Engineer: An exposed aspartate sits on a loop beside a greasy helical face of the soluble lytic murein transglycosylase-like protein from Rhodanobacter, and our nanobody is modelled against that site.

The target: MGGVLVLACLMGAPAHAQHSANECVAGAAQHYRVHPAVILAVMRQEGGRVGQVSTNRNGTYDIGPMQINSSHLSELSRYGISRAALLNDGCLNIYIGTWLLKREMVASGSLWSGIGQYHSHTPSLSIDYQWRIWRRLKQLADGR

The starting nanobody: EVQLVESGGGLVQAGGSLRLSCVASGITFYLKFMAWYRQPPGNERDWVATIAFSSTNYADSVKGRFTVSRDNAKNTLYLQMNSLEPEDTATYYCWDLFQEIWGQGTLVTVSS

Predicted starting complex, target first:
């Protein structure tokens, strides 16, 4: 009952321009052909929120719900996507983060390598991240 | 398959206005990340304006003169260009960031 109602709300999002995070995830998942559970797992693992910036040891920082790394800002600025938009527009952040995640999957030829490389191209950090995402996916599958 | 078709270009006197349209076809109503670029004669293609969800952004050279907007019911992206200058002369293209496709372009000529 509740699961069907939630899915119907997500799939039948009103024309009123308001978007929940679940609606944005569903849209990004459909658009990029990335399973929505993977996007949700990344968001849960990152713990990111609209307006959040997290600093990294190498001087970069991560932005918003998908914790998009600041190293992408130069490329995104060429498309007119600003740091402020990534920080303050949650749906934009989720779509951009999913696009970047998909690029890593395509580039590596592997779903799991792509997931790891979204977090870090450093092998040990990439592998650790894959295990963290695996645990999040198990939690989602178990209904937690 | 997505196709983008620009229209509304033409010859206009400096200080004038034009509204460009970009109609998307071959997709459902979910073009979320659209941008306008322009290519002046003999130059590289330059970014002009972006609309993505609730966010808009503009190149410094057009801020306050150009407005990007979208009508999702018509699957159409607009660029309202006011206070046109000869330096705005270019072929204008709409672009879908995530589909990575361009339209065919529409020529805008601003005469002194």
């Amino acid at each position: 009952m509740g699961g069907v109602l939630v899915l119907a709300c997500l799939m039948g999002a009103p024309a009123h321009a308001q978007h929940s995070a679940n609606e944005c995830v569903a849209g990004a998942a459909q658009h990029y052909r990335v399973h929505p559970a993977v996007i949700l797992a990344v968001m849960r693992q990152e713990g990111g929120r609209v307006g959040q910036v997290s600093t990294n040891r190498n001087g970069t920082y991560d932005i918003g719900p998908m914790q998009i790394n600041s190293s992408h800002l130069s490329e995104l600025s060429r498309y007119g996507i600003s740091r402020a938009a990534l920080l303050n527009d949650g749906c934009l952040n989720i779509y951009i983060g999913t696009w970047l995640l998909k690029r890593e999957m395509v580039a590596s030829g592997s779903l799991w390598s792509g997931i790891g490389q979204y977090h870090s191209h450093t092998p040990s950090l990439s592998i650790d991240y894959q295990w963290r995402i695996w645990r999040r996916l198990k939690q989602l599958a178990d209904g937690r | 398959e997505v196709q983008l078709v620009e229209s509304g270009g033409g010859l206009v006197q400096a200080g004038g206005s034009l509204r460009l349209s970009c109609v998307a076809s071959g997709i459902t109503f979910y073009l979320k990340f659209m941008a306008w670029y322009r290519q002046p004669p003999g130059n590289e293609r330059d970014w002009v304006a972006t609309i993505a969800f609730s966010s808009t952004n503009y190149a410094d050279s057009v801020k306050g003169r150009f407005t990007v907007s979208r009508d999702n019911a018509k699957n159409t992206l607009y660029l309202q260009m006011n206070s046109l200058e000869p330096e705005d002369t270019a072929t204008y293209y709409c672009w879908d960031l995530f589909q990575e496709i361009w339209g065919q372009g529409t020529l805008v000529t601003v005469s002194s």

Analyst: The structures and effects here are a model's predictions, not measurements, and real binding may differ. Numbering is sequential along each chain, not by an antibody scheme.

Engineer: What comes of isoleucine in place of Phe53 and threonine in place of Ser54, both in the nanobody's CDR2?

Analyst: The pair is computed to be unfavorable. Originally, Phe53 rests against the target's Cys91, Leu92 and Tyr95, while Ser54 hydrogen-bonds to its loop aspartate, Asp89. The variant has no reliable placement, and this result cannot separate the two replacements.

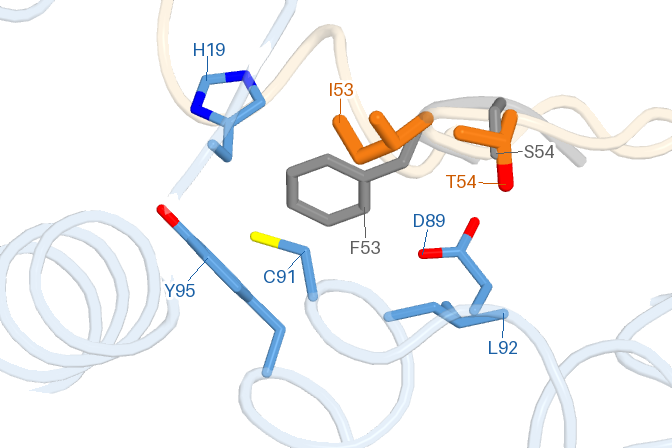
Ile53 and Thr54 overlaid on the earlier pose near target Asp89 and Tyr95, with old side chains gray, new ones orange and target residues blue. Dashes in these pictures mark polar contacts in a single prediction; the text counts only contacts that most of the models share.

Engineer: And tyrosine in place of Phe53, with aspartate in place of Glu100 in CDR3?

Analyst: They are predicted to destabilize the complex. Glu100 only grazes the target's Trp99, so an added hydroxyl in the nonpolar surroundings of position 53 is a plausible cause. With two changes and an uncertain pose, that remains a guess.

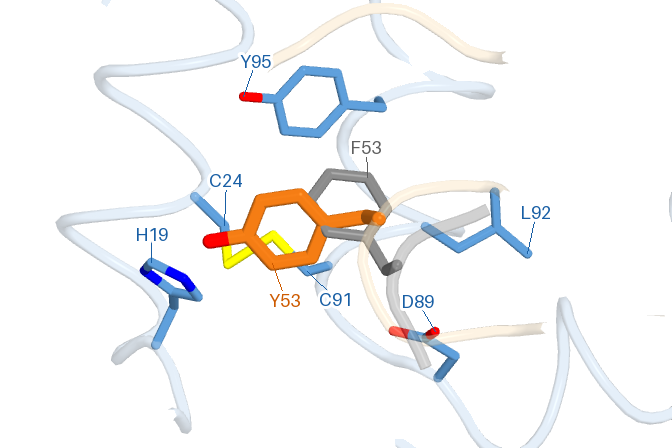
Tyrosine in place of Phe53, with target Cys91, Leu92 and Tyr95.

Engineer: Tyrosine in place of Ser54?

Analyst: That is expected to reduce affinity. No dependable pose emerges; perhaps the ring is too bulky to preserve serine's backbone and side-chain hydrogen bonds to the target's Asp89.

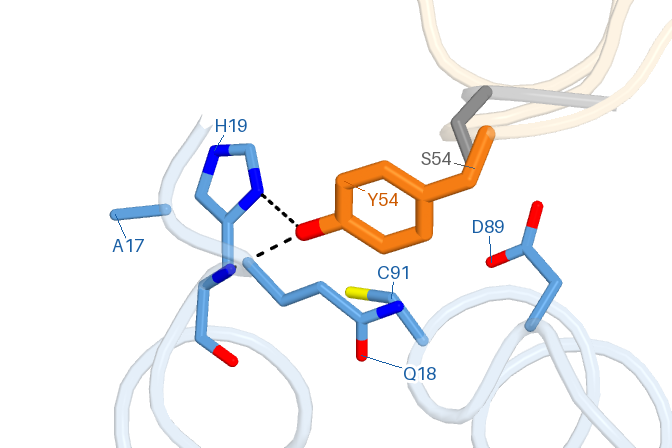
Tyrosine in place of Ser54, near target Gln18 and Asp89.

Engineer: What about alanine in place of Phe53?

Analyst: The computed effect is unfavorable, again without a settled pose. A methyl group presumably cannot cover the target's Cys91, Leu92 and Tyr95 as the ring does. The starting design remains the running best.

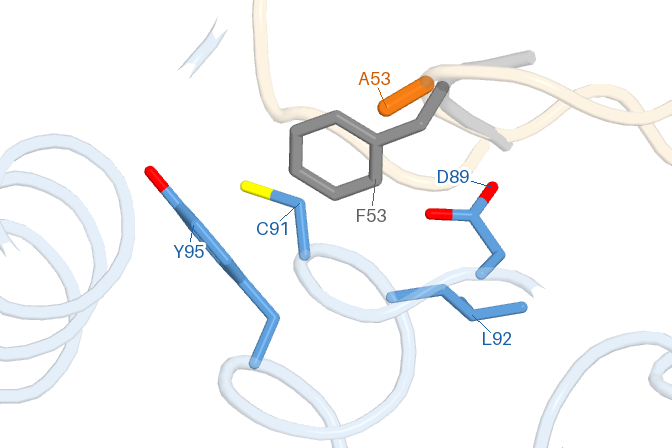
Ala53 overlaid on the earlier pose beside target Cys91, Leu92 and Tyr95.

Engineer: In CDR1, isoleucine in place of Phe33?

Analyst: This is predicted to stabilize the complex greatly and becomes the running best. Isoleucine keeps phenylalanine's contacts with the target's Leu92 and Ile96 but leaves its Tyr95. The backbone of the binder's Phe53 gains a hydrogen bond to Asp89, suggesting that the smaller side chain lets CDR2 settle better.

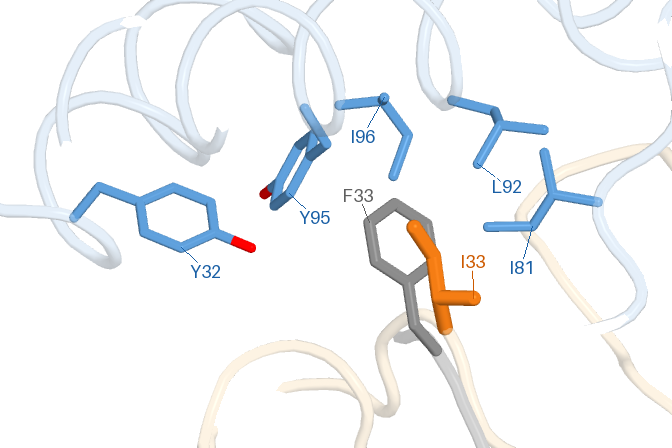
Isoleucine in place of Phe33, facing target Leu92, Tyr95 and Ile96.

Engineer: Aspartate in place of Asn57, in CDR2?

Analyst: Affinity is expected to fall. Asparagine hydrogen-bonds to the backbone of the target's Gly80, whereas aspartate turns to its Ser82, and nonpolar contacts shift elsewhere. Losing the amide, which can donate to a carbonyl, may be the cost.

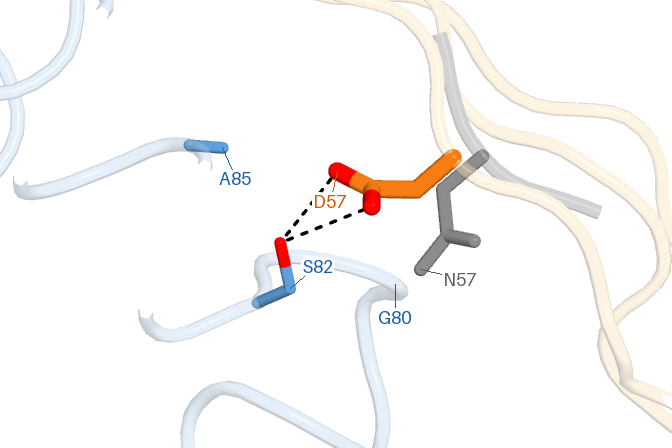
Aspartate in place of Asn57, near target Gly80 and Ser82.

Engineer: Arginine in place of Tyr30 in CDR1, plus leucine in place of Phe53?

Analyst: Together they are computed to be strongly unfavorable, and the model cannot place the binder with certainty. Tyr30 has no lasting target contact, so suspicion falls on losing the ring at 53, though neither replacement is isolated.

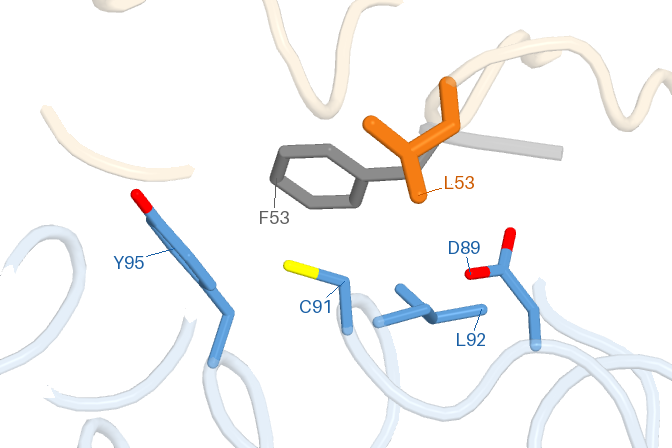
Leu53 overlaid on the earlier pose beside target Cys91, Leu92 and Tyr95.

Engineer: Threonine in place of Ser54, by itself?

Analyst: It is predicted to be about neutral and is not carried forward. Threonine retains the hydroxyl and both hydrogen bonds to the target's Asp89, and also touches its Gln18. That points to Ile53 as the likelier problem in the first variant.

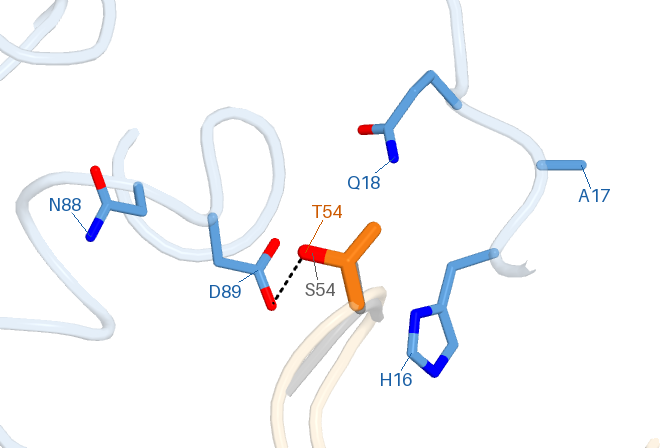
Threonine in place of Ser54, with target Gln18 and Asp89.

Engineer: In CDR3, tyrosine in place of Leu97?

Analyst: It is expected to reduce affinity sharply. Leucine lies against the target's Tyr79; tyrosine keeps that contact, reaches Ile81 and hydrogen-bonds to the Tyr79 backbone. However, the binder's Trp95 loses Tyr79, and its Ile33 loses the target's Ile96. Satisfying the hydroxyl may displace those neighbors.

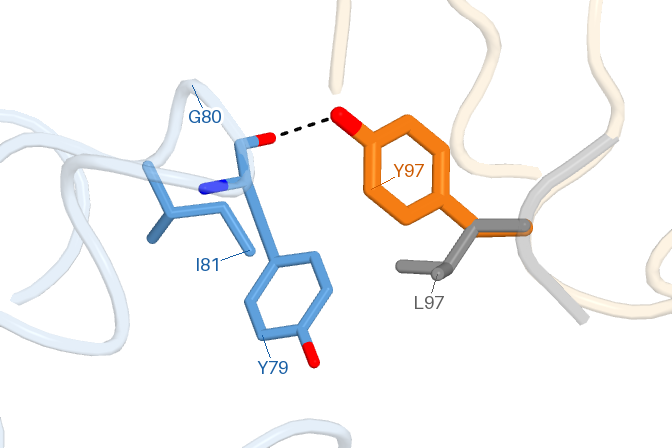
Tyrosine in place of Leu97 near target Tyr79 and Ile81, with the old binder overlaid on the new pose.

Engineer: Next door, leucine in place of Phe98?

Analyst: The prediction is strongly favorable, making this the running best, with Ile33 retained. Phenylalanine touches the target's His31, Tyr32 and Tyr95. Leucine keeps His31 and Tyr95 and adds a backbone hydrogen bond to His31, perhaps because less bulk lets the main chain approach. The binder's Ser55 also reaches the target's Ala85.

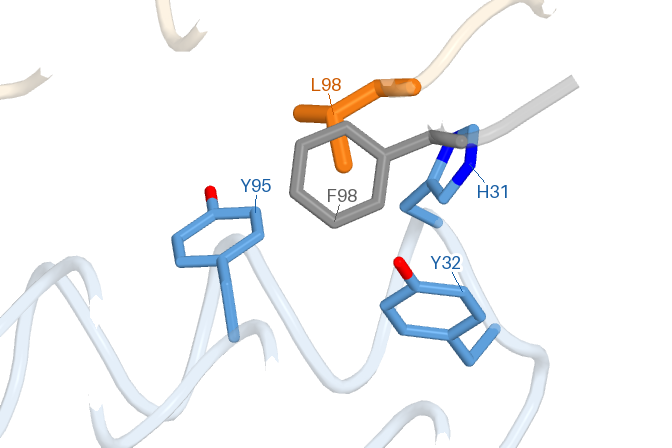
Leucine in place of Phe98, among target His31, Tyr32 and Tyr95.

Engineer: Histidine in place of Phe53?

Analyst: That is predicted to destabilize the complex substantially. The backbone bond to the target's Asp89 and the contact with Cys91 survive, but His19, Leu92 and Tyr95 are lost. A smaller, polar ring seems ill suited to this largely hydrophobic patch.

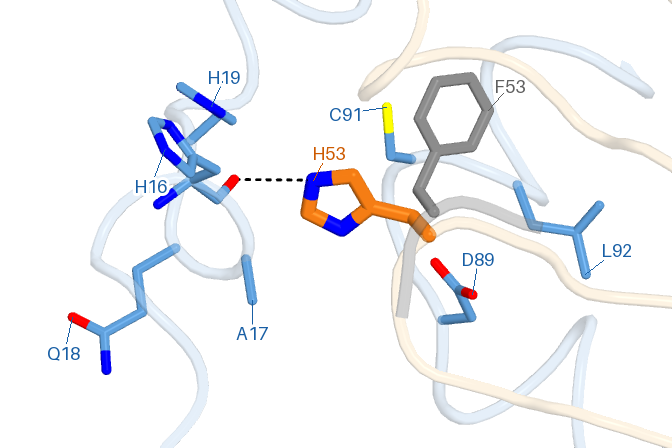
Histidine in place of Phe53, near target His19, Cys91 and Leu92.

Engineer: Threonine in place of Ala52, also in CDR2?

Analyst: This is computed to be unfavorable. Like alanine, threonine touches the target's Leu92, and it adds a hydrogen bond to Asp89. Meanwhile, the binder's Ser55 loses both its bonds to Asp89 and its contact with Ala85, apparently a poor exchange.

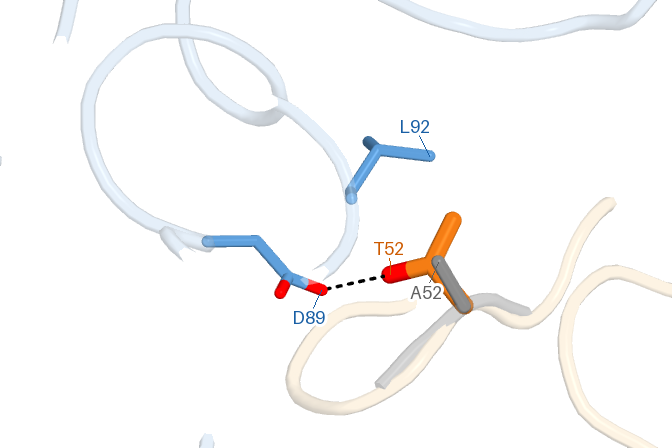
Threonine in place of Ala52, beside target Asp89 and Leu92.

Engineer: Isoleucine in place of Thr28, in CDR1?

Analyst: Expected affinity is essentially unchanged, so the running best stays. Neither side chain makes a consistent contact with the target.

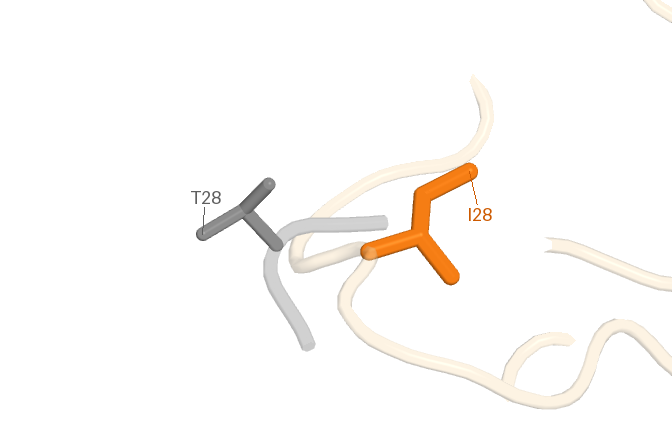
Isoleucine in place of Thr28, with no target residue close enough to draw.

Engineer: Glycine in place of Asn57?

Analyst: A large drop in affinity is predicted. The hydrogen bond to the target's Gly80 backbone disappears with nothing to replace it. As with aspartate, the missing amide probably matters, and glycine may also loosen the chain.

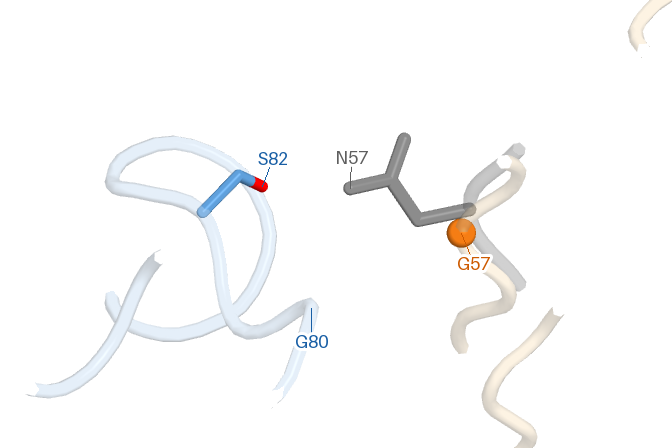
Glycine in place of Asn57, near target Gly80 and Ser82.

Engineer: Methionine in place of the binder's Lys32, in CDR1?

Analyst: The computed result is very unfavorable. Lysine leans against the target's Tyr95, while methionine finds no stable partner. Despite new contacts elsewhere, the backbones of the binder's Phe53 and Ser55 lose their bonds to the target's Asp89. Lysine may help position the neighboring loop.

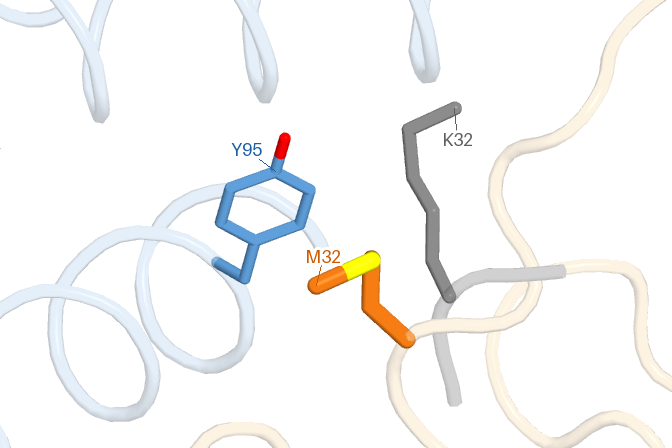
Methionine in place of Lys32, beside target Tyr95.

Engineer: What about threonine in place of Ala52 together with phenylalanine in place of Leu97?

Analyst: The combination is expected to enhance affinity and becomes the running best. Thr52 again bonds to the target's Asp89 at the expense of the binder's Ser55. Where leucine touches only the target's Tyr79, phenylalanine spans Tyr79, Ile81, Ile96 and Trp99. Since Thr52 alone is computed to be unfavorable, Phe97 probably supplies the gain, although it never appears alone. Its contrast with tyrosine could reflect the missing hydroxyl, or the smaller Leu98 now beside it.

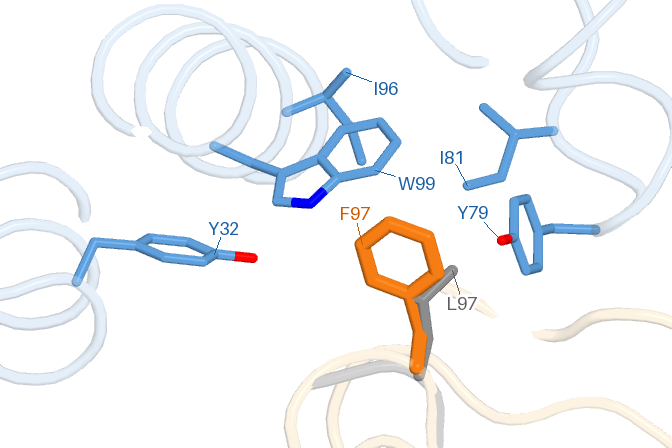
Phenylalanine in place of Leu97, among target Tyr79, Ile81, Ile96 and Trp99.

Engineer: And histidine in place of Thr50 with isoleucine in place of Asn57, both in CDR2?

Analyst: They are predicted to destabilize the complex severely, leaving no trustworthy pose. Thr50 and Asn57 hydrogen-bond to the backbone of the target's Tyr79 and Gly80, respectively. Isoleucine's side chain cannot do that and histidine may be too large, but their shares are unknown.

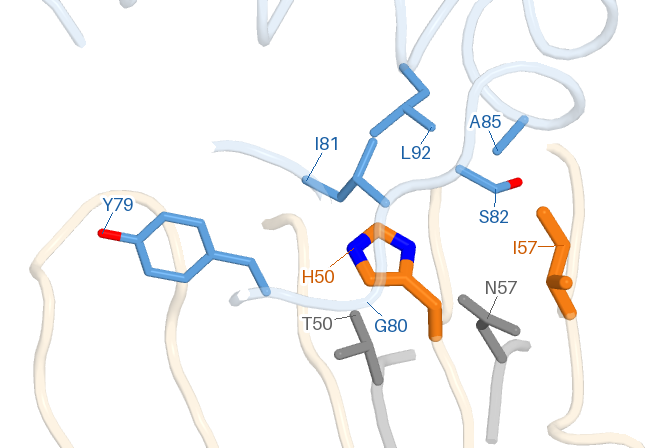
Histidine in place of Thr50 and isoleucine in place of Asn57, near target Tyr79, Gly80 and Ser82.

Engineer: Which design is best overall?

Analyst: The one carrying Ile33, Thr52, Phe97 and Leu98. It is computed to be far more favorable than the start, with a confidently modelled interface.

Its sequence: EVQLVESGGGLVQAGGSLRLSCVASGITFYLKIMAWYRQPPGNERDWVATITFSSTNYADSVKGRFTVSRDNAKNTLYLQMNSLEPEDTATYYCWDFLQEIWGQGTLVTVSS

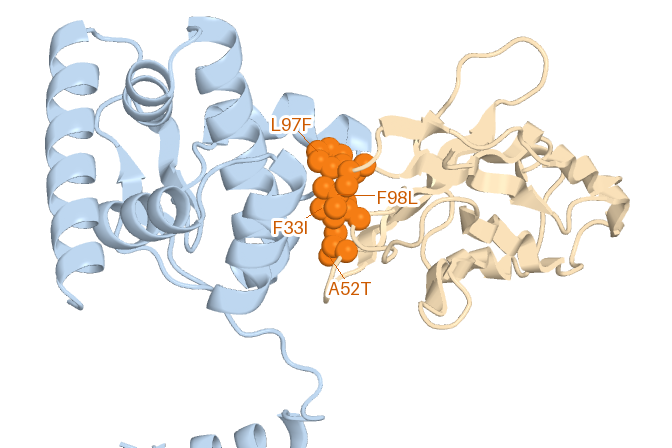
The final complex, with the target pale blue, the binder pale orange and side chains that differ from the start as orange spheres.

Engineer: What does this target want from a binder?

Analyst: The predictions favor hydrophobic side chains sized to its helices: phenylalanine at binder position 53 over Cys91, Leu92 and Tyr95, smaller aliphatic residues at 33 and 98, and probably phenylalanine at 97 between Tyr79 and Trp99. Lysine is preferred to methionine at 32.

The target's loops call for polar partners. Its Asp89 suits serine or threonine at binder position 54, while its backbone from Arg78 to Gly80 pairs with the binder's framework Tyr37, Thr50 and Asn57. The predictions discourage small or polar residues at 53, tyrosine at 54 or 97, losing the amide at 57, and new hydrogen bonds that come at the expense of neighboring contacts.